Scientist: The target is a DUF4258 domain-containing protein from the Terrabacteria group, possibly just one domain of it: MTREEVEMVLMNPQQVMVEDDVLVAQSKRGEGLLRVIFVEIGNTKRILTLYWTNQVNRYWQEETNER

The starting binder is an antibody Fv, with each chain numbered sequentially: VH: QVQLVQSGAEVKKPGSSVKVSCKASGGTSNEYIISWVRQAPGQGLEWMGWIFLPVGTTNYAQKFQGRVIITADESSNTAYMELNSLKSEDTAVYYCAKLDLGSSSSGRSSSSKYYGIWGQGTMVTVSS VL: DIVLTQTPLSLPVSLGDQASISCRSSQSLLNSRGNNLLHWYLQKPGQSPKLLIYKASNRDSGVPDRFSGSGSGTDFTLKISRVEAEDLGVYFCSQTYDGPKLTFGAGTKLELK

Predicted complex (target, then binder):
């Protein structure tokens, strides 16, 4: 993964999962997701780890529509 | 329900190593962090390090840097803590605790917020 | 490093008393989202720590409402409105402000007079 790709996901995520002290910024990439695990300290985002996964169904939240 | 099950008690000689396992059962997301915490007899709780299970990224307390190795086997949902060059001061109960990052799309939800799920503890005794 | 200081270290009580335990942090635990990342645990003899309160004031599932947490920034308090025998043990404050790193106060032993 390139530094620019990671920065794009972190700054312009398609989804941010879990509003806790450990956050996940994620975006679709190919057949899977690029996931960046981070914390917020002051106004700074500190990356803990990152990875790609093809397990979209496990992690992706579809928008919920009521009928 | 989610449980963390640790390996059994160990008696070790000074200078040797111990490897304690911590298996997550009850099946939730495999995206979680395991922290290892120890407690010497009559003492408080001391954080040793954490591991992020999907990738194996670790972070260690400075006190244990160079002596502790935390690993994971994602396929079995098991984390391991190995402590090398054991001393009598390493006699303690070793706990694992789970921080679930949570994903609503992965099935069963977990209530493990802020390390709410702990293993039963593993007593490690270091004596001659 | 963030240091948590608990007072008192030993708290003798009679059953039915109110108990109050203090935790002071060396730096603010209030994050940019407005959460105080300070948590409380009870450890009974021979058992693993059990989460009671997370984010300063939120009771974990199944924790009786006689337990309450308060405070913000650097000063935090755990109160037990009416101590029961099952509440005896050691109480720890803990923080996760600087990531999934878990640090603890020294503990407060709640014990019968």
């Amino acid at each position: 993964m390139t530094r620019e790709e990671v920065e794009m996901v972190l700054m312009n995520p398609q989804q941010v999962m879990v509003e806790d002290d450990v956050l996940v910024a994620q975006s679709k990439r190919g057949e899977g997701l690029l996931r960046v695990i981070f914390v917020e300290i002051g106004n700074t985002k500190r990356i803990l780890t990152l990875y790609w996964t093809n397990q979209v169904n496990r992690y992706w939240q579809e928008e919920t529509n009521e009928r | 329900q989610v449980q963390l099950v640790q390996s059994g008690a160990e008696v070790k000689k000074p200078g040797s190593s111990v490897k304690v396992s911590c298996k997550a059962s009850g099946g939730t997301s495999n995206e979680y962090i395991i922290s290892w915490v120890r407690q010497a007899p009559g003492q408080g709780l001391e954080w040793m390090g954490w591991i992020f299970l999907p990738v194996g990224t670790t972070n260690y307390a400075q006190k244990f840097q160079g002596r502790v190795i935390i690993t994971a086997d994602e396929s079995s949902n098991t984390a391991y803590m190995e402590l090398n060059s054991l001393k009598s001061e390493d006699t303690a109960v070793y706990y694992c605790a789970k921080l679930d990052l949570g994903s609503s799309s992965s099935g069963r939800s977990s209530s493990s917020k802020y390390y709410g799920i702990w293993g039963q503890g593993t007593m490690v005794t270091v004596s001659s | 490093d963030i240091v948590l200081t608990q007072t008192p270290l030993s708290l003798p009580v009679s059953l039915g008393d109110q108990a109050s335990i203090s935790c002071r942090s060396s730096q603010s635990l209030l994050n940019s989202r407005g959460n105080n990342l300070l948590h409380w645990y009870l450890q009974k003899p021979g058992q693993s720590p059990k989460l009671l309160i997370y984010k300063a004031s939120n009771r974990d599932s199944g924790v009786p409402d006689r337990f309450s947490g308060s405070g913000s920034g650097t000063d935090f308090t755990l109160k037990i409105s009416r101590v029961e025998a099952e509440d005896l043990g050691v109480y720890f404050c803990s923080q996760t402000y600087d990531g999934p790193k878990l640090t603890f106060g020294a503990g407060t032993k709640l014990e019968l007079k």

What is the site like?

Colleague: The target's strands carry hydrophobic V22, V24, I37, V39 and L48, along with T49, Y51 and charged E19, R35, E40 and R46. D20 and D21 lie in a loop, R58 and Y59 in a helix. Nothing here is measured: structures and binding effects alike are computed. The starting antibody has no reliable placement on the target, so its contacts are unknown.

Scientist: Is heavy-chain E31D, in CDR-H1, predicted to gain affinity?

Colleague: No, predicted affinity is about unchanged. The acidic side chain is shorter, and the pose stays uncertain.

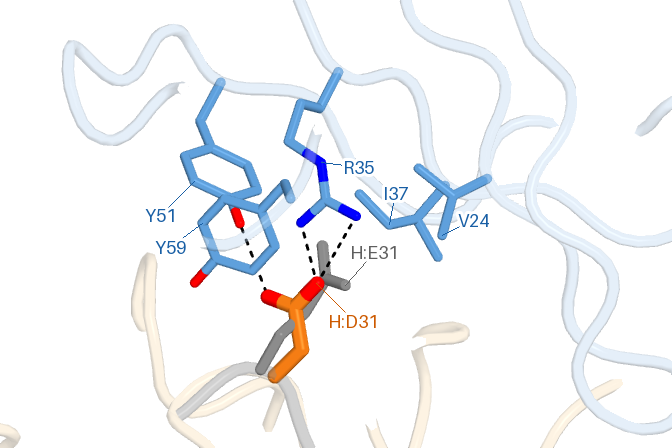
Heavy-chain E31D with target R35, Y51 and Y59; close-ups show the old side chain gray, the new one orange and target residues blue. Dashes in these pictures mark polar contacts in a single prediction; only those that persist from model to model count as bonds in the text.

Scientist: Do light-chain D98N and G99N, in CDR-L3, reduce predicted binding?

Colleague: No, it holds. Removing a charge and replacing a flexible glycine leave the placement unresolved.

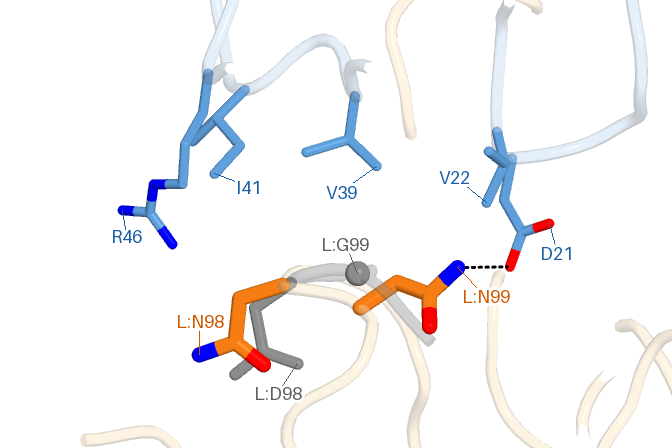
Light-chain D98N and G99N with target V39, I41 and R46.

Scientist: With heavy-chain F52L in CDR-H2 and light-chain G99E, is the modelled binding tighter or looser?

Colleague: Looser. The mutant trades an aromatic ring for leucine and adds an acid, but without a dependable pose, neither can be blamed.

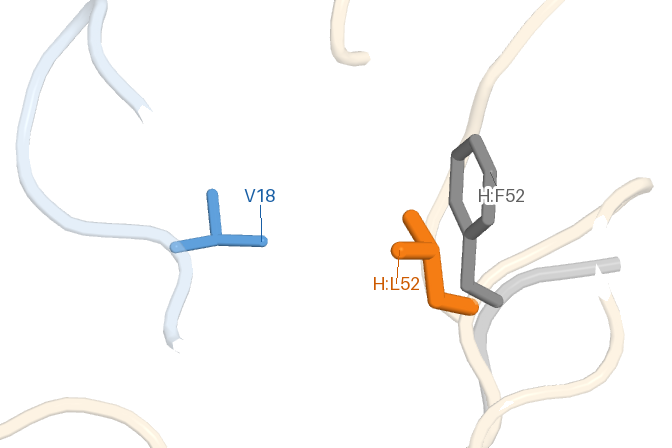
Heavy-chain F52L with target V18, the old binder laid onto the new pose.

Scientist: Is predicted binding preserved with heavy-chain S104H, in CDR-H3?

Colleague: Yes, essentially. The larger histidine brings no settled interface.

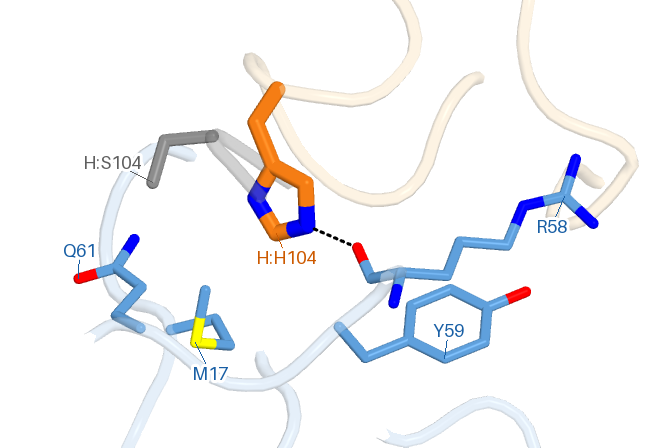
Heavy-chain S104H with target R58, Y59 and Q61.

Scientist: Do heavy-chain N30T in CDR-H1 and S104G raise predicted affinity?

Colleague: No, it stays level, and the antibody's position remains in doubt.

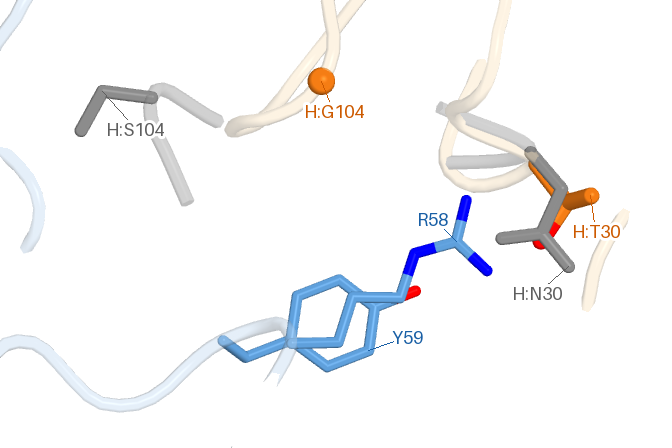
Heavy-chain N30T and S104G with target R58 and Y59, the old binder laid onto the new pose.

Scientist: Do heavy-chain S29R in CDR-H1 and G102K in CDR-H3 weaken computed binding?

Colleague: No, it holds. The added positive charge doesn't define a pose.

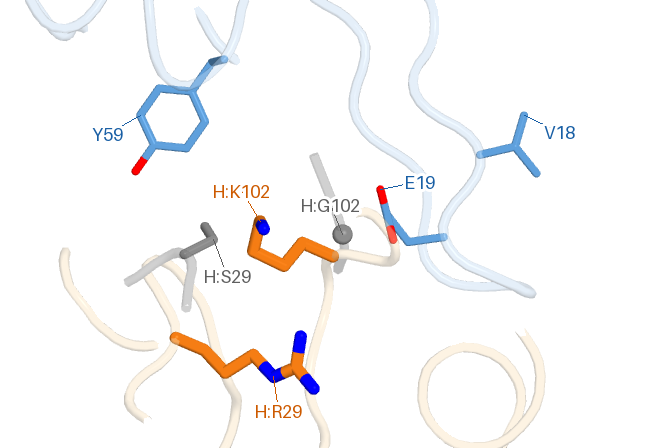
Heavy-chain S29R and G102K with target V18, E19 and Y59.

Scientist: Is light-chain R33K, in CDR-L1, modelled as tighter or looser?

Colleague: Neither. One base replaces another, with no trustworthy contacts to compare.

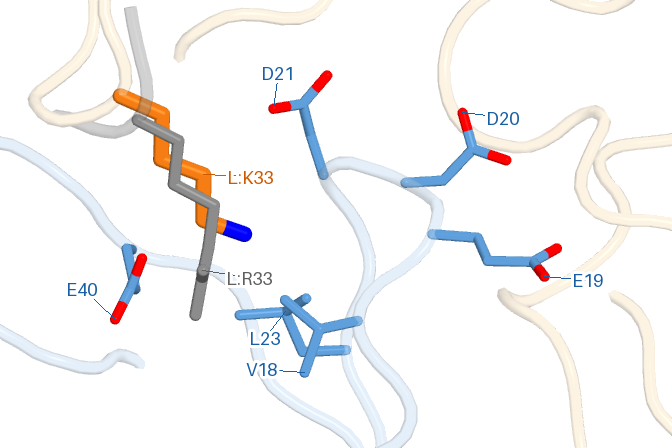
Light-chain R33K with target D20, D21 and E40.

Scientist: Is predicted binding preserved when heavy-chain E31D joins heavy-chain V55P, in CDR-H2, and light-chain P100F, in CDR-L3?

Colleague: Preserved and greatly improved. This mutant becomes the current lead, with a defined pose. Heavy-chain D31 forms a salt bridge with target R35 and hydrogen bonds with Y51 and Y59. Heavy-chain P55 rests against target T49 and Y51, and light-chain F100 against target V22 and L48. Covering these strand surfaces with rings plausibly anchors both chains. E31D alone made no difference, so the other mutations matter, but their shares can't be separated.

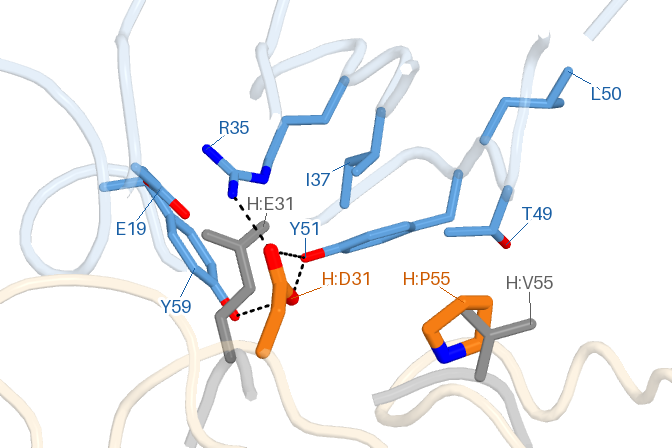
Heavy-chain E31D and V55P with target R35, T49, Y51 and Y59.

Scientist: Next are heavy-chain S29N, P54I and T57L. The backbone of S29 hydrogen-bonds to target R58, P54 grazes target Y51, R58 and Y59, and T57 lies against target T49 with a hydrogen bond. Is a gain in affinity predicted?

Colleague: No, predicted affinity falls sharply and the pose becomes unreliable. Leucine lacks threonine's hydroxyl, which may cost the bond to T49, though either accompanying mutation could be responsible.

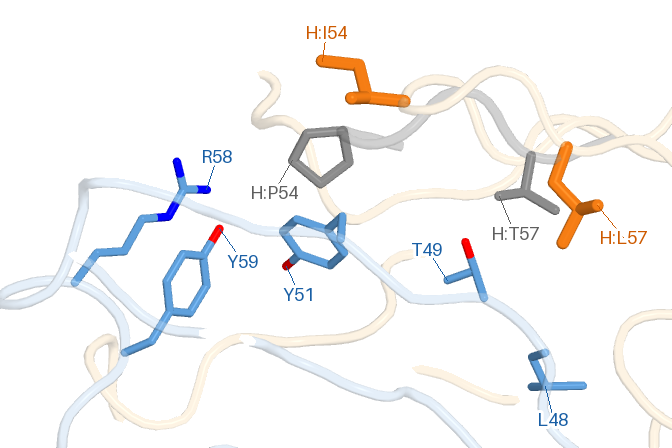
Heavy-chain P54I and T57L with target T49, Y51, R58 and Y59.

Scientist: Does heavy-chain P54L alone, replacing that lightly touching proline, reduce predicted binding?

Colleague: No, it increases it, and the mutation is kept. L54 sits against target Y51, probably because leucine reaches the ring better than proline does. Nearby, heavy-chain D31 gives up target R35 and Y51 for a salt bridge with R58 and closer contact with Y59. Heavy-chain N30 takes over from S29 in hydrogen-bonding to target R58, so this rearrangement may contribute.

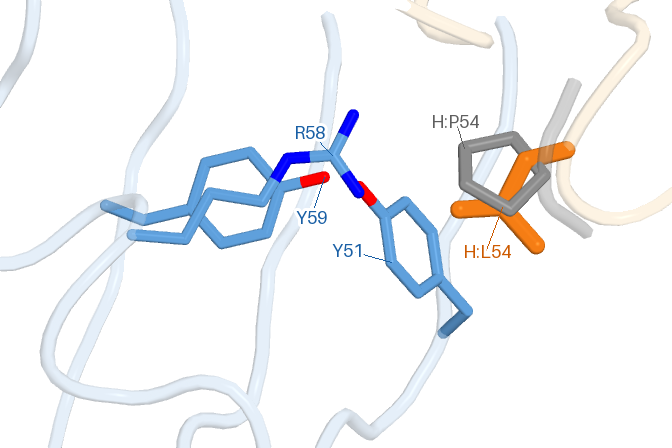
Heavy-chain P54L with target Y51, R58 and Y59.

Scientist: Light-chain N35, in CDR-L1, touches and hydrogen-bonds to target D21, while light-chain G99 skims target R46 and L48. Is the N35F, G99R mutant predicted to be tighter or looser than the current lead?

Colleague: Much looser, with no dependable pose. Phenylalanine can't donate a side-chain hydrogen bond to D21, and arginine would put positive charge near R46. Either could explain it.

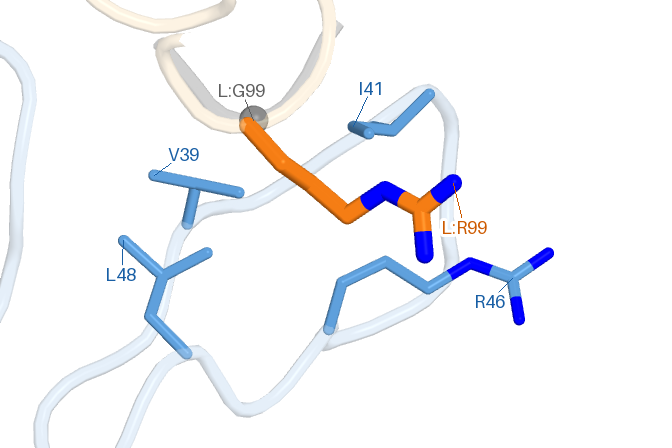
Light-chain G99R with target R46 and L48.

Scientist: Light-chain D98 forms a salt bridge with target R46. Is modelled binding preserved in D98P?

Colleague: No, it's reduced. P98 contacts target I41 instead. Despite new hydrogen bonds elsewhere, light-chain F100 leaves target V39, heavy-chain L101 leaves target V22, and heavy-chain K113 loses its salt bridge to target E19. Proline may reshape the loop as well as remove the charge.

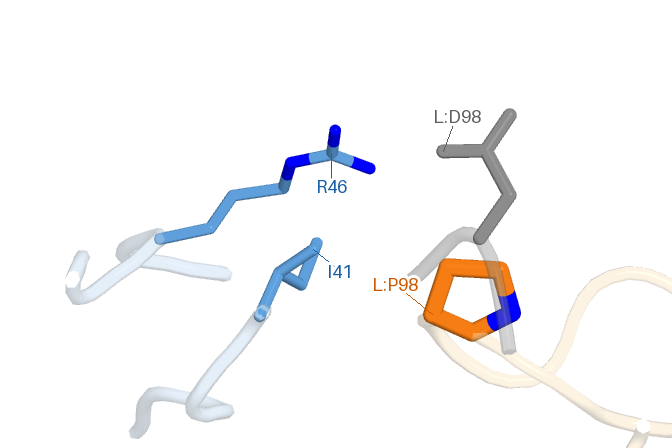
Light-chain D98P with target I41 and R46.

Scientist: Heavy-chain S103, in CDR-H3, hydrogen-bonds to target E19, and light-chain N31, in CDR-L1, to target D21. Do S103K and N31S together raise predicted affinity?

Colleague: Yes, it improves, and both carry forward. S31 keeps the bond to D21, while K103 only brushes target E19 and Q61. Heavy-chain S104 now bonds to target E19, and heavy-chain Y114 switches from target D21 to D20, but heavy-chain K113 loses its E19 salt bridge. Lysine may suit this acidic patch, though the contacts don't clearly explain the gain.

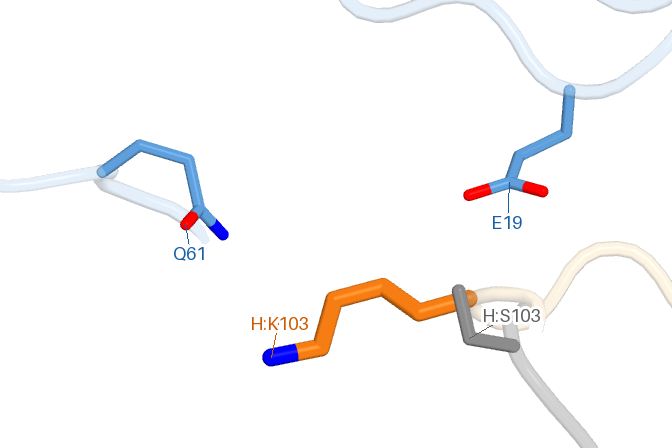
Heavy-chain S103K with target E19 and Q61.

Scientist: In CDR-H3, heavy-chain L99 has no steady contact and G102 just grazes target E19. Do L99K and G102Y reduce computed binding?

Colleague: No, they increase it, and this mutant becomes the current lead. Y102 lies against target E19 and V24 and hydrogen-bonds to R35, while K99 hardly reaches target V22. Heavy-chain K113 gains salt bridges to target E19 and D20 as heavy-chain S104 releases E19. Tyrosine plausibly fills space that glycine leaves empty, but the lysine may also help.

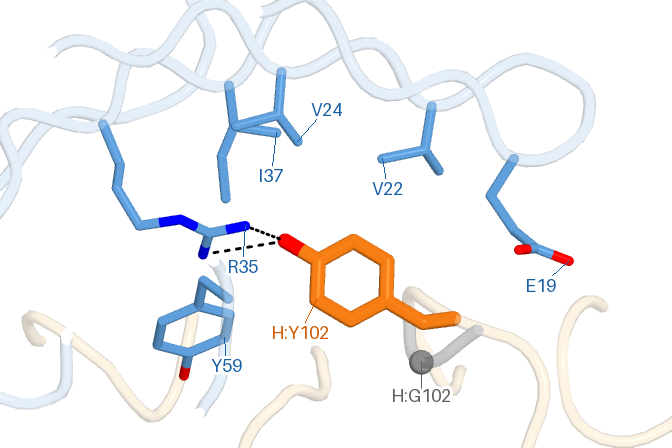
Heavy-chain G102Y with target E19, V24 and R35.

Scientist: Light-chain S31 bonds to target D21, and light-chain G99 sits just within reach of target R46 and L48. Is the S31T, G99Q mutant modelled as tighter or looser?

Colleague: Neither, so the current lead stands. T31 keeps the hydrogen bond and leans on D21, and Q99 presses against R46 and L48. Light-chain D98 loses its salt bridge to R46, perhaps offsetting the extra contact. That also suggests the D98P penalty involves more than this bridge.

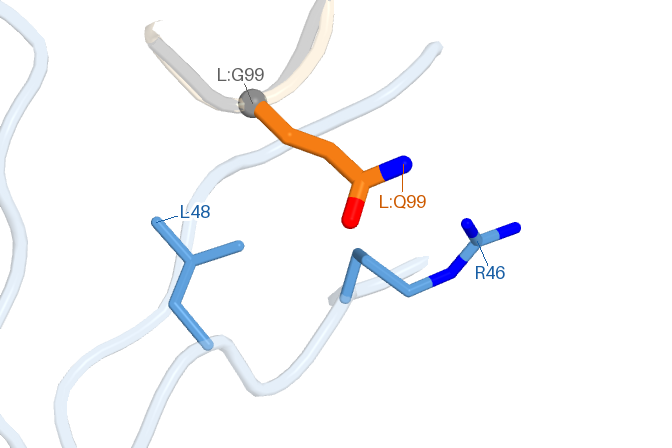
Light-chain G99Q with target R46 and L48.

Scientist: Heavy-chain N30 hydrogen-bonds to target R58. Heavy-chain D31 pairs with that arginine and touches and bonds to target Y59. Light-chain L37, in CDR-L1, rests on target D21. Is predicted binding preserved with N30S, D31M and L37F?

Colleague: No, it's greatly reduced. S30 turns to target Y59, M31 touches target I37, and F37 stays on D21. Neither heavy-chain position holds R58 now, and the hydrogen bonds from heavy-chain Y102 to target R35 and light-chain S32 to target E40 disappear. Losing the acid opposite R58 is a likely cause, though it isn't isolated.

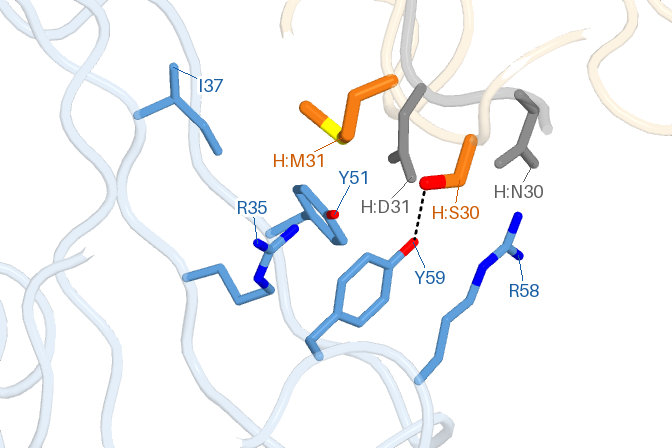
Heavy-chain N30S and D31M with target I37, R58 and Y59.

Scientist: Heavy-chain K99 lightly touches target V22, and light-chain R33 lies against target D21. Are K99Y and R33I predicted to gain affinity?

Colleague: No, predicted affinity drops steeply. Y99 merely brushes target D20, and I33 contacts target D21 and L23. Heavy-chain K113 loses its salt bridges to target E19 and D20. Both mutations remove positive charge near an acidic stretch, which may matter even though neither old residue forms a salt bridge itself.

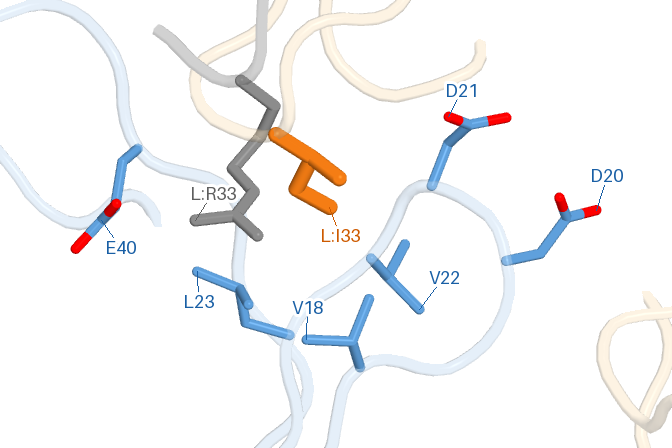
Light-chain R33I with target D20, D21 and L23.

Scientist: Does light-chain L37K, replacing the leucine against target D21, reduce predicted binding?

Colleague: No, binding holds in the model, and the current lead stays. K37 forms a salt bridge with D21, and light-chain R33 moves from D21 to pair with target E40, but heavy-chain K113 loses target D20. The charge pairs may largely be trading places.

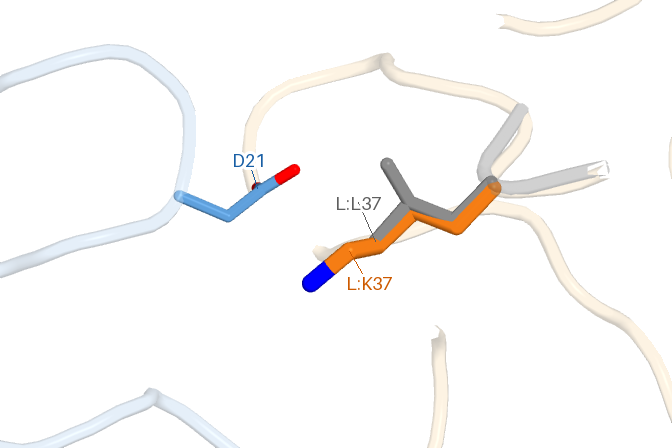
Light-chain L37K with target D21.

Scientist: Which design comes out best overall?

Colleague: The one with heavy-chain E31D, P54L, V55P, L99K, G102Y and S103K, and light-chain N31S and P100F. It is predicted to bind far better than the start, with a confidently modelled interface: VH: QVQLVQSGAEVKKPGSSVKVSCKASGGTSNDYIISWVRQAPGQGLEWMGWIFLLPGTTNYAQKFQGRVIITADESSNTAYMELNSLKSEDTAVYYCAKKDLYKSSSGRSSSSKYYGIWGQGTMVTVSS VL: DIVLTQTPLSLPVSLGDQASISCRSSQSLLSSRGNNLLHWYLQKPGQSPKLLIYKASNRDSGVPDRFSGSGSGTDFTLKISRVEAEDLGVYFCSQTYDGFKLTFGAGTKLELK

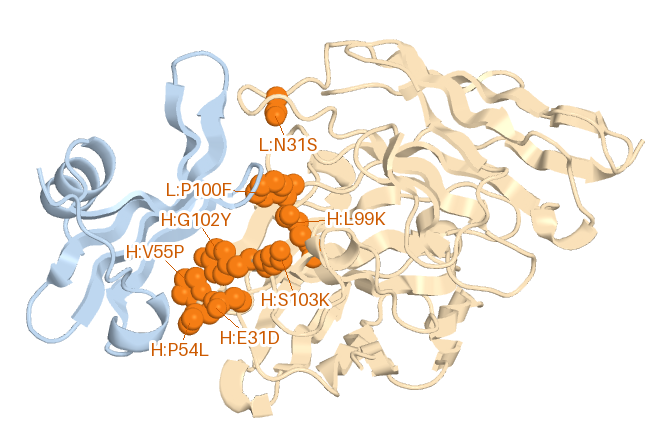
The final complex, with the target pale blue, the binder pale orange and side chains that differ from the start as orange spheres.

Scientist: What does this target want from a binder?

Colleague: The predictions favor hydrophobic and aromatic cover across its strands. Heavy-chain F52 meets target I37, L48 and T49; heavy-chain L54 and P55 cover target Y51; and heavy-chain L101 and light-chain F100 share target V22, with F100 also reaching V39 and L48. Heavy-chain Y102 supplies a ring for target V24 and a hydrogen bond to R35.

Around that core, they favor matched polar groups. Heavy-chain N30 and acidic D31 hold target R58, heavy-chain T57 bonds to target T49, and acidic light-chain D98 faces target R46. The target's acidic E19, D20 and D21 suit bases and hydrogen-bond donors: heavy-chain K113 and Y114, and light-chain S31, N35 and K55. Light-chain S32 bonds to target E40.

They disfavor proline at light-chain 98. They also argue against hydrophobic replacements for heavy-chain D31, T57 and K99 or light-chain R33 and N35, although those warnings come from combined mutations. An added contact or salt bridge may bring no predicted gain when another is lost in exchange.